Substitutions in a minibinder against Csal_2524

The target is the nucleotide-binding protein Csal_2524 from Chromohalobacter salexigens. The site consists of several loops and an adjoining stretch of helix, and the binder is a 63-residue minibinder that meets it with two helices.

Target sequence: MPSFDIVSEFDKHEASNAVDQANREIQTRFDFRGVTASFTLEGETVTLEAEVDFQLKQMLDVLRNKLIARGIDARCMDIKEPVTSGVRAHQEVVLKQGLEQPECKDIVKRLKEAKLKVQAQIQGDKVRVTGKKRDELQQAIALLKSDAGPELALQYTNFRD

Starting binder sequence: GPKTVEEQIADREGFIAGYKDYRAERKKYPSGDNALTPRVRAVVERYLRRLRARLAELRRMLQ

Predicted starting complex, target first:
């Protein structure tokens, strides 16, 4: 039976490159000259550091743009609330790798409510979609990509017949 | 690539407006984390001073 997987994944090497490019841009920006500001990637978390939260907002836009330029969907960004301490401000951005259970359940619910002729099965951090015809699989993908789809960074992989 | 003097002027005018709006928003709060504390004021005033000084230099280049 035709099948594919719904995943939410990003290339960690490309994420590291995006963070490097974000740091290089901050070093050349006139509005950050003499500012102790940086992006640090550890694991899947990018930490932004600056003097005030206004600067963090500017840096967040830079990071988002560099991620997009490297083919990373910005909807994987889980942007935490900024924290201020003394004259420093920092903010964490978690780059979500894999689908969380509520996200998997939401995808399954959307496919069921659209009454598409597919079966969806949660498999850890991904959803497997099975159908009798390739057209049915393409209808599921079209739904999830549509304006009615979830606000998630989704990829469609592992196509099988 | 390098920006024109006019583009550099526009950039600095935009950031000056941004810092002024940020300062004005924080002035609406009498106290607390969202207020314009002396520390936040000092940071904002430092960056406004730098931006205005460079803007003046750039404008002179067009004369």
């Amino acid at each position: 039976m035709p099948s594919f997987d719904i995943v939410s994944e990003f290339d960690k090497h490309e994420a590291s490159n995006a963070v490097d490019q974000a740091n290089r841009e901050i070093q050349t920006r006139f509005d950050f000259r003499g500012v102790t500001a940086s992006f640090t990637l550890e694991g899947e978390t990018v930490t932004l550091e600056a003097e005030v939260d206004f600067q963090l907002k500017q840096m967040l836009d830079v990071l988002r743009n560099k991620l997009i330029a490297r083919g990373i969907d910005a909807r994987c960004m889980d942007i935490k609330e900024p924290v201020t301490s003394g004259v420093r401000a920092h903010q964490e951005v978690v780059l979500k790798q894999g689908l969380e259970q509520p996200e998997c359940k939401d995808i399954v619910k959307r496919l069921k409510e659209a009454k598409l002729k597919v079966q969806a099965q949660i498999q850890g951090d991904k959803v497997r979609v099975t159908g009798k015809k390739r057209d049915e699989l393409q209808q599921a993908i079209a739904l999830l990509k549509s304006d009615a789809g979830p606000e998630l960074a989704l990829q469609y992989t592992n196509f099988r017949d | 690539g390098p920006k024109t003097v006019e583009e550099q002027i526009a950039d600095r005018e935009g950031f000056i407006a941004g810092y002024k709006d940020y300062r004005a928003e924080r002035k609406k709060y009498p106290s607390g984390d969202n207020a314009l504390t002396p520390r936040v004021r000092a940071v904002v005033e430092r960056y406004l001073r730098r931006l205005r000084a460079r803007l003046a230099e750039l404008r002179r280049m067009l004369q």

The target's loops supply Arg29 to Val35, Glu51, Val52 and Thr84 to Arg88, and its helix supplies Asp53, Phe54, Gln55 and Gln58. Each round applies one or two substitutions to the running best, which is initially the starting design. All structures and binding outcomes described here are computed predictions, and none has been measured.

In round 1, the binder with glutamine in place of Tyr47 is predicted to grip the target far more tightly. The tyrosine, on the second helix, lies against target Val35 and Glu51 and forms a hydrogen bond with Glu51. Glutamine gives up these contacts and bonds to the backbone of target Asp31. A slimmer, flexible amide probably suits the exposed backbone of this loop better than a bulky ring does. This variant becomes the running best.

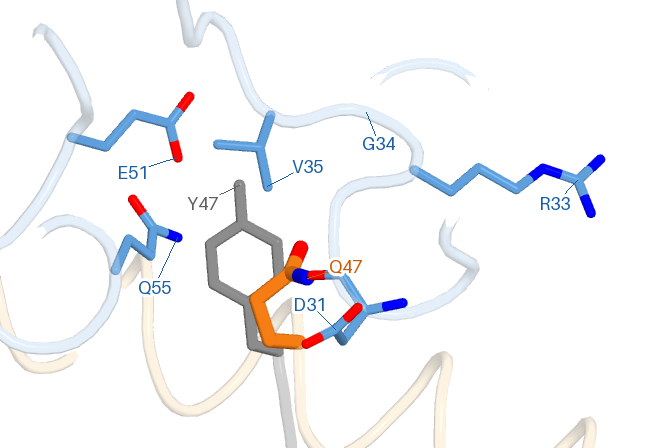
Glutamine (orange) in place of binder Tyr47 (gray), with target residues including Asp31, Val35 and Glu51 in blue. In every panel, a dashed line is a polar contact in that particular model; the discussion ignores those that don't recur across predictions.

Round 2 puts tryptophan in place of Arg39 and methionine in place of Val43, and the prediction is a large regression from the running best. Both sit on the second helix, where Arg39 forms hydrogen bonds with the backbone of target Glu51 and Val87, and Val43 rests on target Glu51 and Val52. The variant cannot be placed reliably on the target, so its contacts are unknown. Lost backbone bonds or crowding could be responsible, and neither substitution can be singled out. Both are dropped.

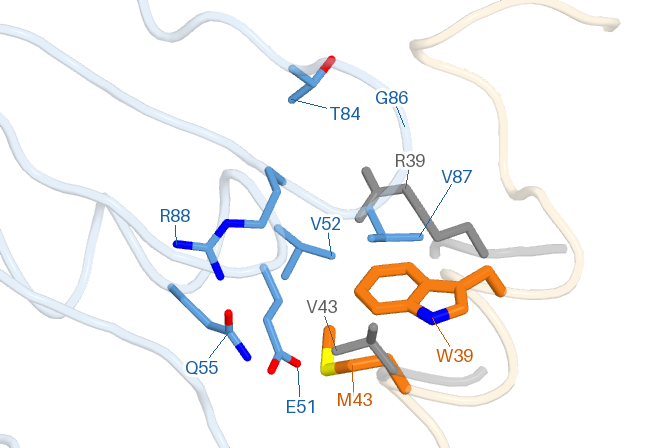
Tryptophan and methionine in place of binder Arg39 and Val43, with target residues including Glu51, Val52 and Val87.

For threonine in place of Tyr22, in round 3, binding is expected to fall. From the first helix, the tyrosine spans target Val52, Asp53 and Phe54 and bonds to Asp53. Threonine only grazes Asp53 and Phe54, and appears too short to do the same work. Binder Phe15 gains contact with target Phe30 and Gln58, while binder Arg54 leaves Phe30. Tyr22 is retained.

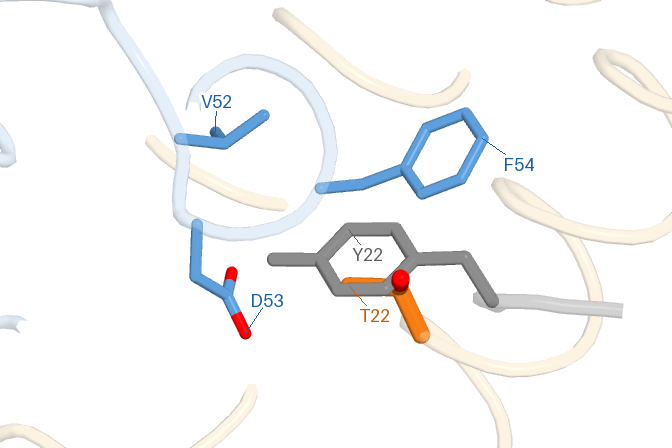
Threonine in place of binder Tyr22, with target Val52, Asp53 and Phe54.

The round 4 variant, with methionine in place of Arg50, keeps about the same predicted affinity. This second-helix position exchanges a hydrogen bond to the backbone of target Arg33 for packing against target Phe30 and Arg33. Binder Gln47 picks up a bond to that same backbone, which may help even out the exchange. The running best is unchanged.

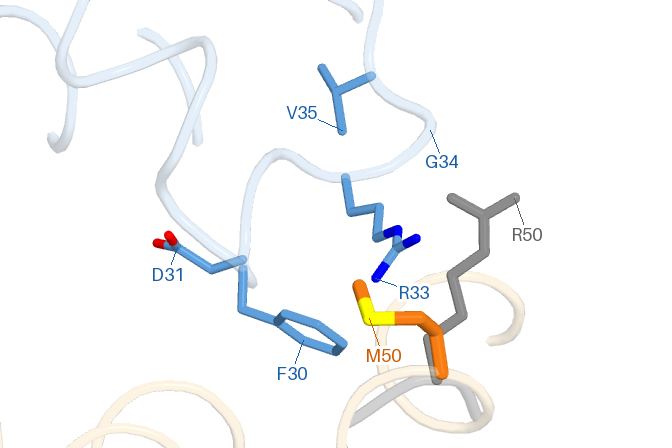
Methionine in place of binder Arg50, with target residues including Phe30 and Arg33.

Round 5 combines tyrosine in place of Arg12 with isoleucine in place of Val40, and the computed verdict is an equivalent binder. Each new side chain keeps the partner of the old one: position 12, on the first helix, lies against target Phe30, and position 40, on the second, against target Val52. Elsewhere, binder Phe15 gains contact with Phe30 as binder Leu51 and Arg54 lose it, suggesting a rearrangement with no net benefit. Neither substitution is kept.

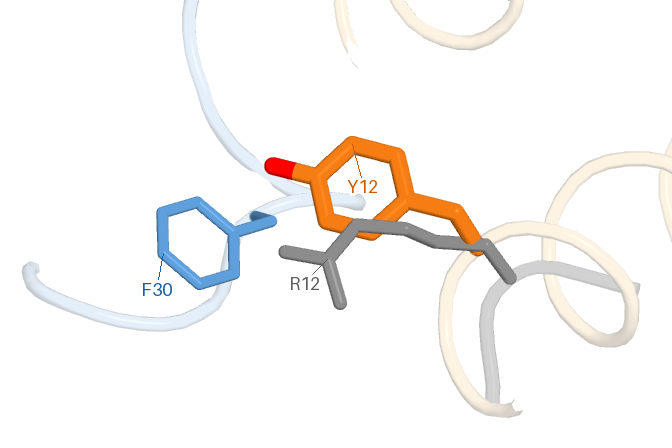
Tyrosine in place of binder Arg12, with target Phe30.

With serine in place of Val43, the round 6 binder is predicted to hold the target less tightly. Serine forms a hydrogen bond with target Glu51 but lacks valine's packing against Glu51 and Val52. Binder Gln47 and Arg50 also lose their bonds to the target backbone. A small polar group seems a poor exchange for nonpolar contact here, and Val43 stays.

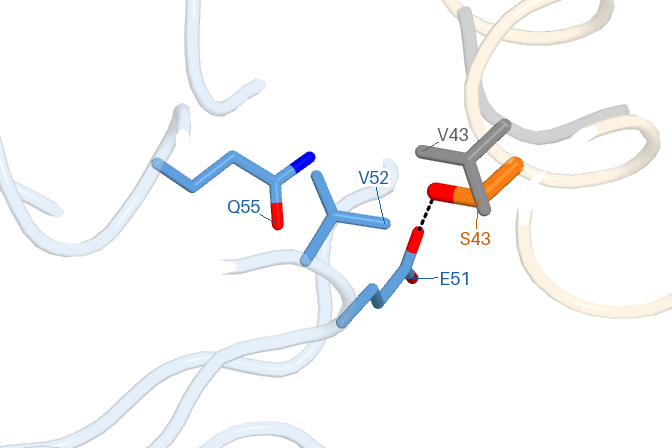
Serine in place of binder Val43, with target Glu51, Val52 and Gln55.

Round 7, lysine in place of Arg46, brings no appreciable predicted change from the running best. Lysine preserves the salt bridge from the second helix to target Glu51 and adds a hydrogen bond to the backbone of target Gly34. Binder Arg50, however, now lies near the like charge of target Arg33, which may offset any benefit. The substitution is not adopted.

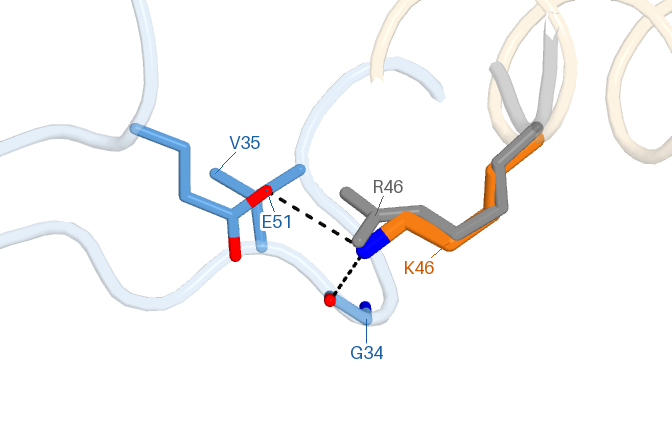
Lysine in place of binder Arg46, with target Gly34, Val35 and Glu51.

For glutamate in place of Asp33, in round 8, binding is expected to hold. The position is in a binder loop, and neither acidic side chain makes lasting contact with the target. Binder Arg50 gains a bond to the backbone of target Gly34, without evident effect. The running best stays as it is.

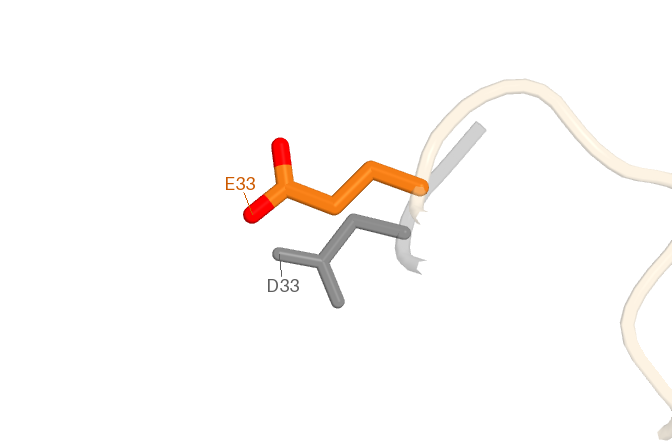
Glutamate in place of binder Asp33, with no target residue near enough to draw.

The round 9 variant, with histidine in place of Tyr22, suffers a large loss of predicted affinity. The tyrosine covers target Val52 to Phe54 and bonds to Asp53, whereas the histidine variant yields no dependable bound arrangement. Its smaller, more polar ring may fit this surface poorly, but there are no contacts to show why it fares worse than threonine. Histidine is discarded.

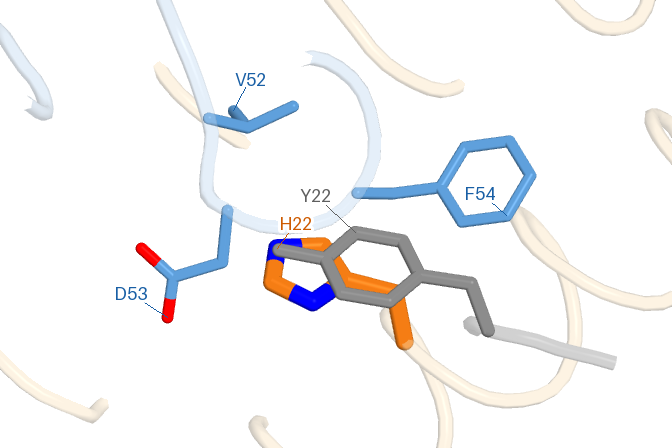
Histidine in place of binder Tyr22, with target Val52, Asp53 and Phe54.

Round 10 pairs glutamate in place of Asp33 with phenylalanine in place of Leu51, and the computed verdict is an improved binder. The glutamate again has no stable partner on the target. Phenylalanine, on the second helix, meets target Phe30 and Asp31 as leucine does, and binder Phe15 now also reaches Phe30. Because the glutamate alone is neutral in round 8, the gain most likely comes from Phe51, whose broad ring may complete an aromatic cluster around target Phe30. Both substitutions enter the running best.

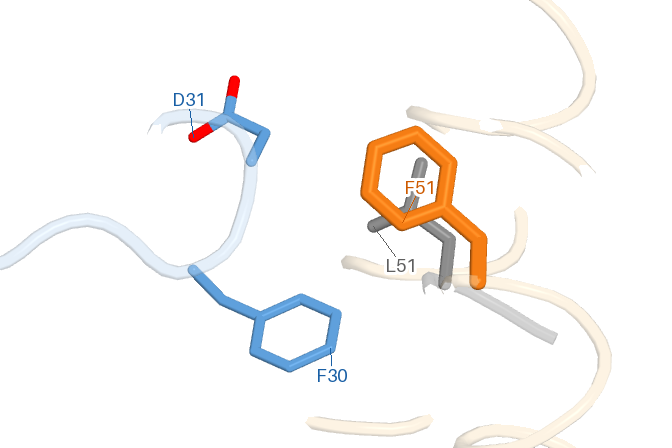
Phenylalanine in place of binder Leu51, with target Phe30 and Asp31.

In round 11, the updated binder with lysine in place of Arg46 is predicted to grip the target about as tightly. This time the salt bridge to target Glu51 disappears and the lysine merely brushes target Gly34, while binder Arg39 gains contacts with target Ser85 and Gly86. Either the bridge contributes little or those contacts compensate. Arg46 is retained.

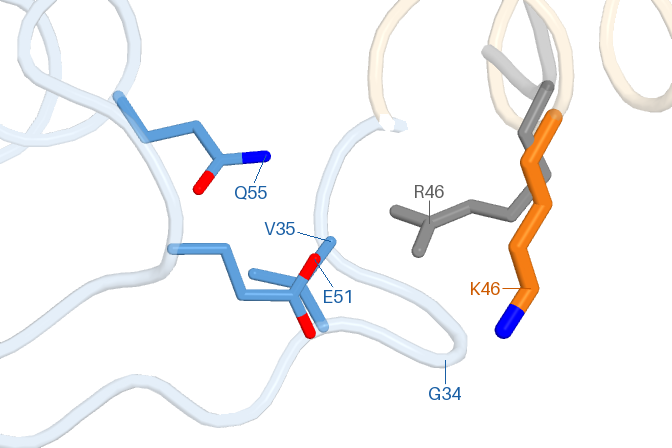
Lysine in place of binder Arg46, with target Gly34, Val35, Glu51 and Gln55.

Round 12, tryptophan in place of Phe15, is computed to be level with the running best. Both rings reach from the first helix to target Phe30 and Asp31. The position appears to have room for a larger aromatic group, but the extra surface finds no new partner. Phe15 stays.

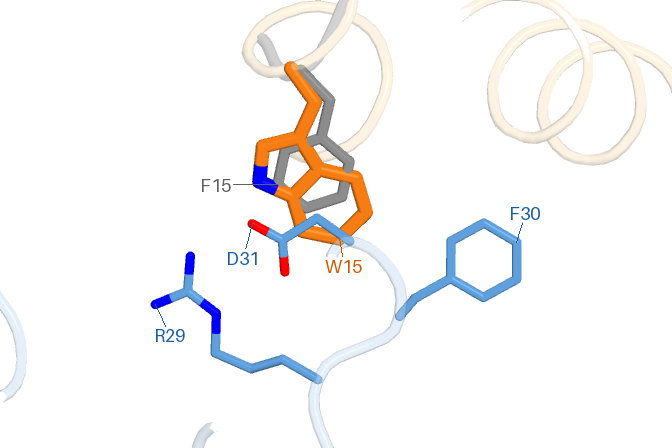
Tryptophan in place of binder Phe15, with target Arg29, Phe30 and Asp31.

For glutamate in place of Ala10, in round 13, binding is expected to stay about the same. Neither residue at this first-helix position engages the target consistently, so the added charge presumably has little to act on. It is not carried forward.

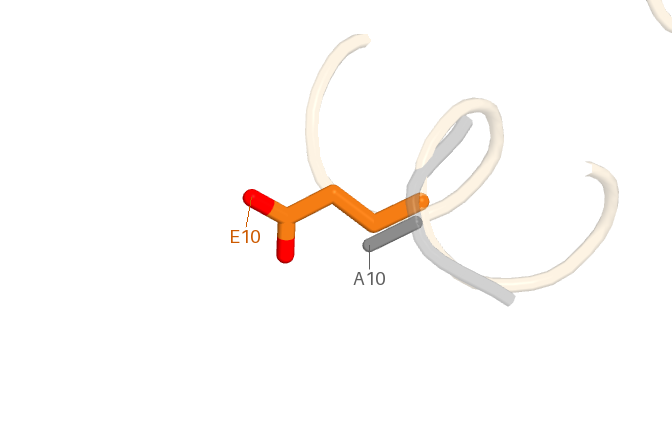
Glutamate in place of binder Ala10, with no target residue near enough to draw.

The round 14 variant, with aspartate in place of Arg26, loses predicted affinity. The arginine, on the first helix, forms a salt bridge with target Asp53. Aspartate is shorter, shares that partner's negative charge and makes no sustained contact. Binder Tyr29 moves onto target Asp53 and Thr84, but apparently cannot make up for the lost charge pair, and binder Tyr22 slips off target Val52. Arg26 is kept.

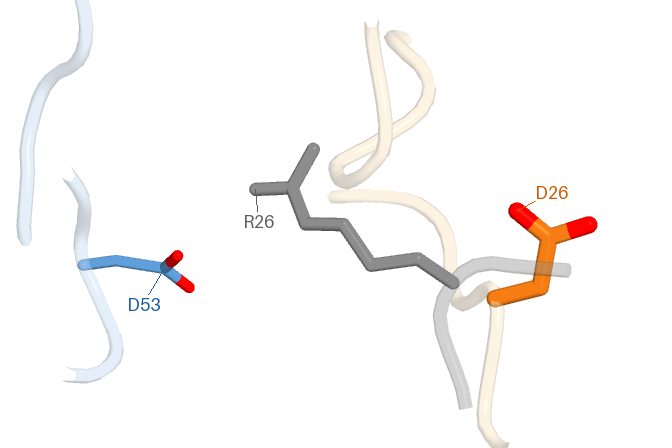
Aspartate in place of binder Arg26, with target Asp53.

Round 15 combines aspartate in place of Arg26 with serine in place of Phe51, and the computed verdict is a greatly impaired binder. Position 26 again loses its bridge to target Asp53, and serine leaves target Asp31 and scarcely reaches Phe30. Binder Phe15 also parts from Phe30, and binder Tyr19 loses its bond to target Gln55. New salt bridges from binder Arg12 to target Asp31 and from binder Lys27 to target Asp53 do not rescue the variant. The drop exceeds that for aspartate alone, suggesting that removing the ring at position 51 has its own cost. Both substitutions are dropped.

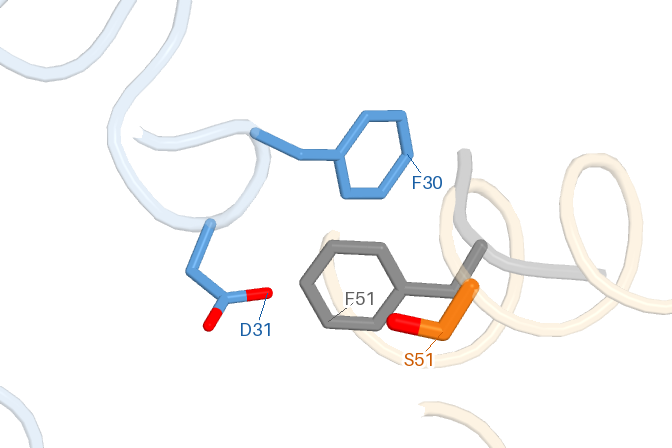
Serine in place of binder Phe51, with target Phe30 and Asp31.

With threonine in place of Tyr22, the round 16 binder is predicted to hold the target about as tightly as the running best. Threonine again gives up the tyrosine's packing and hydrogen bond for faint contact with target Asp53 and Phe54. Here, though, binder Phe15 shifts from target Phe30 to Phe54 and Gln58, and binder Tyr19 settles against target Gln55. These shifts may explain why a substitution that is costly in round 3 is tolerated in the design carrying Glu33 and Phe51. The running best keeps Tyr22.

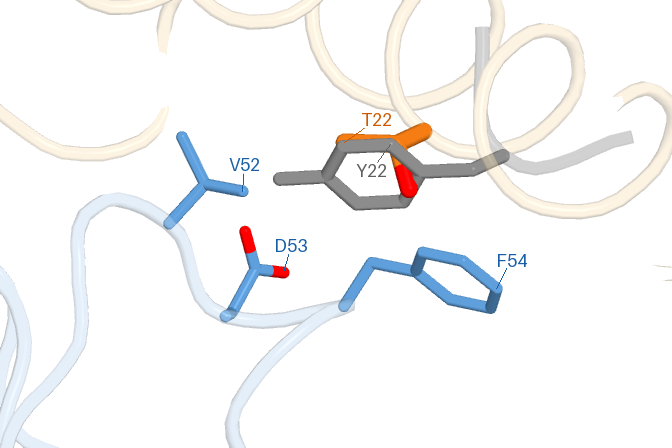
Threonine in place of binder Tyr22, with target Val52, Asp53 and Phe54.

Round 17, tyrosine in place of Arg26, is a predicted regression from the running best. The ring lies against target Asp53 but cannot form a salt bridge, and added contact between binder Arg39 and target Gly86 does not close the gap. Since both an acidic and a neutral replacement do worse, the positive charge is probably what matters at position 26. The arginine stays.

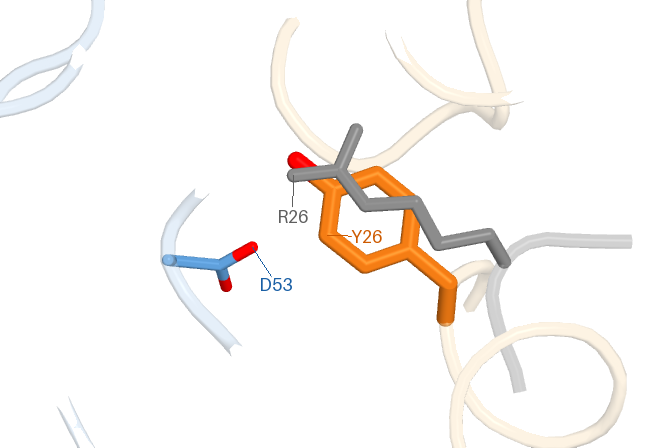
Tyrosine in place of binder Arg26, with target Asp53.

For aspartate in place of Arg50, in round 18, binding is expected to rise slightly. The arginine bonds to the backbone of target Phe30 and Arg33 and rests against Arg33, while the aspartate has no persistent target contact. Elsewhere, binder Asp11 gains contact with Phe30 as binder Arg54 loses it, and binder Phe15 extends to target Phe54 and Gln58. The local contacts do not explain the gain. A negative charge may be more compatible with nearby target Arg33, although simply removing the positive charge makes no difference in round 4. The substitution is kept.

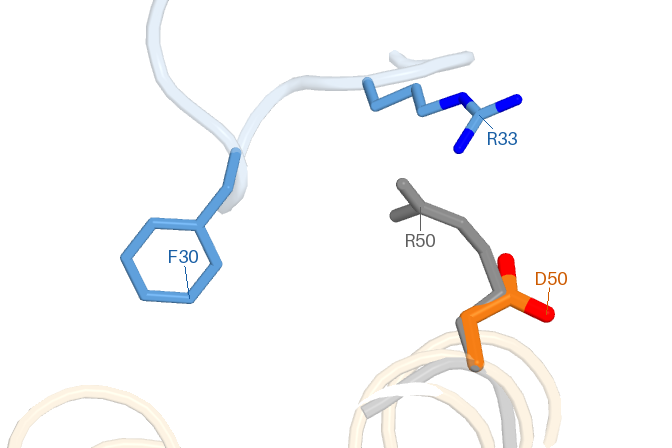
Aspartate in place of binder Arg50, with target Phe30 and Arg33.

The round 18 variant ranks highest in the series and is predicted to bind far better than the starting design, with a confidently modelled interface. It carries glutamate in place of Asp33, glutamine in place of Tyr47, aspartate in place of Arg50 and phenylalanine in place of Leu51.

Final binder sequence: GPKTVEEQIADREGFIAGYKDYRAERKKYPSGENALTPRVRAVVERQLRDFRARLAELRRMLQ

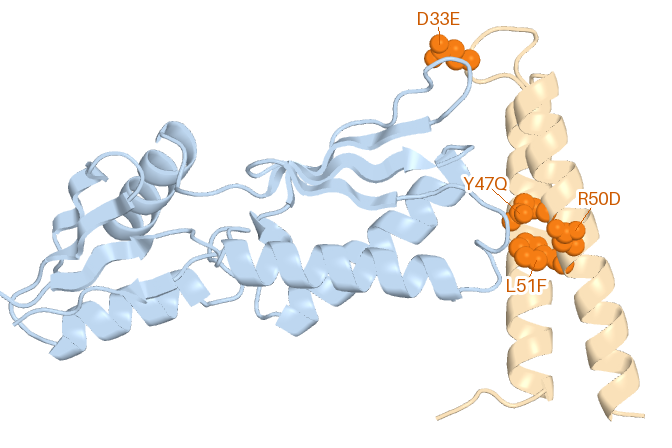
The final complex, with the target in pale blue, the binder in pale orange and the side chains that differ from the start as orange spheres.

The predictions favor a binder that meets the target's Phe30 loop with aromatic rings and a polar side chain able to bond to its backbone. Glutamine at binder position 47, bonded to target Asp31, gives the largest gain. Position 51 does best with phenylalanine, and position 15 accepts phenylalanine or tryptophan. Along target Glu51 to Phe54, the predictions favor arginine at binder position 26 to pair with Asp53, a compact nonpolar valine at 43 against Val52, and tyrosine at 22, although its advantage over threonine depends on the rest of the design. Binder Tyr19 and Arg39 add hydrogen bonds, but neither is tested alone.

Binder position 46 takes arginine or lysine, position 50 slightly favors aspartate, and glutamate at 10 or 33 makes little predicted difference. The choices to avoid are tyrosine at 47, histidine at 22, aspartate or tyrosine at 26, serine at 43 and probably at 51, and tryptophan at 39 together with methionine at 43.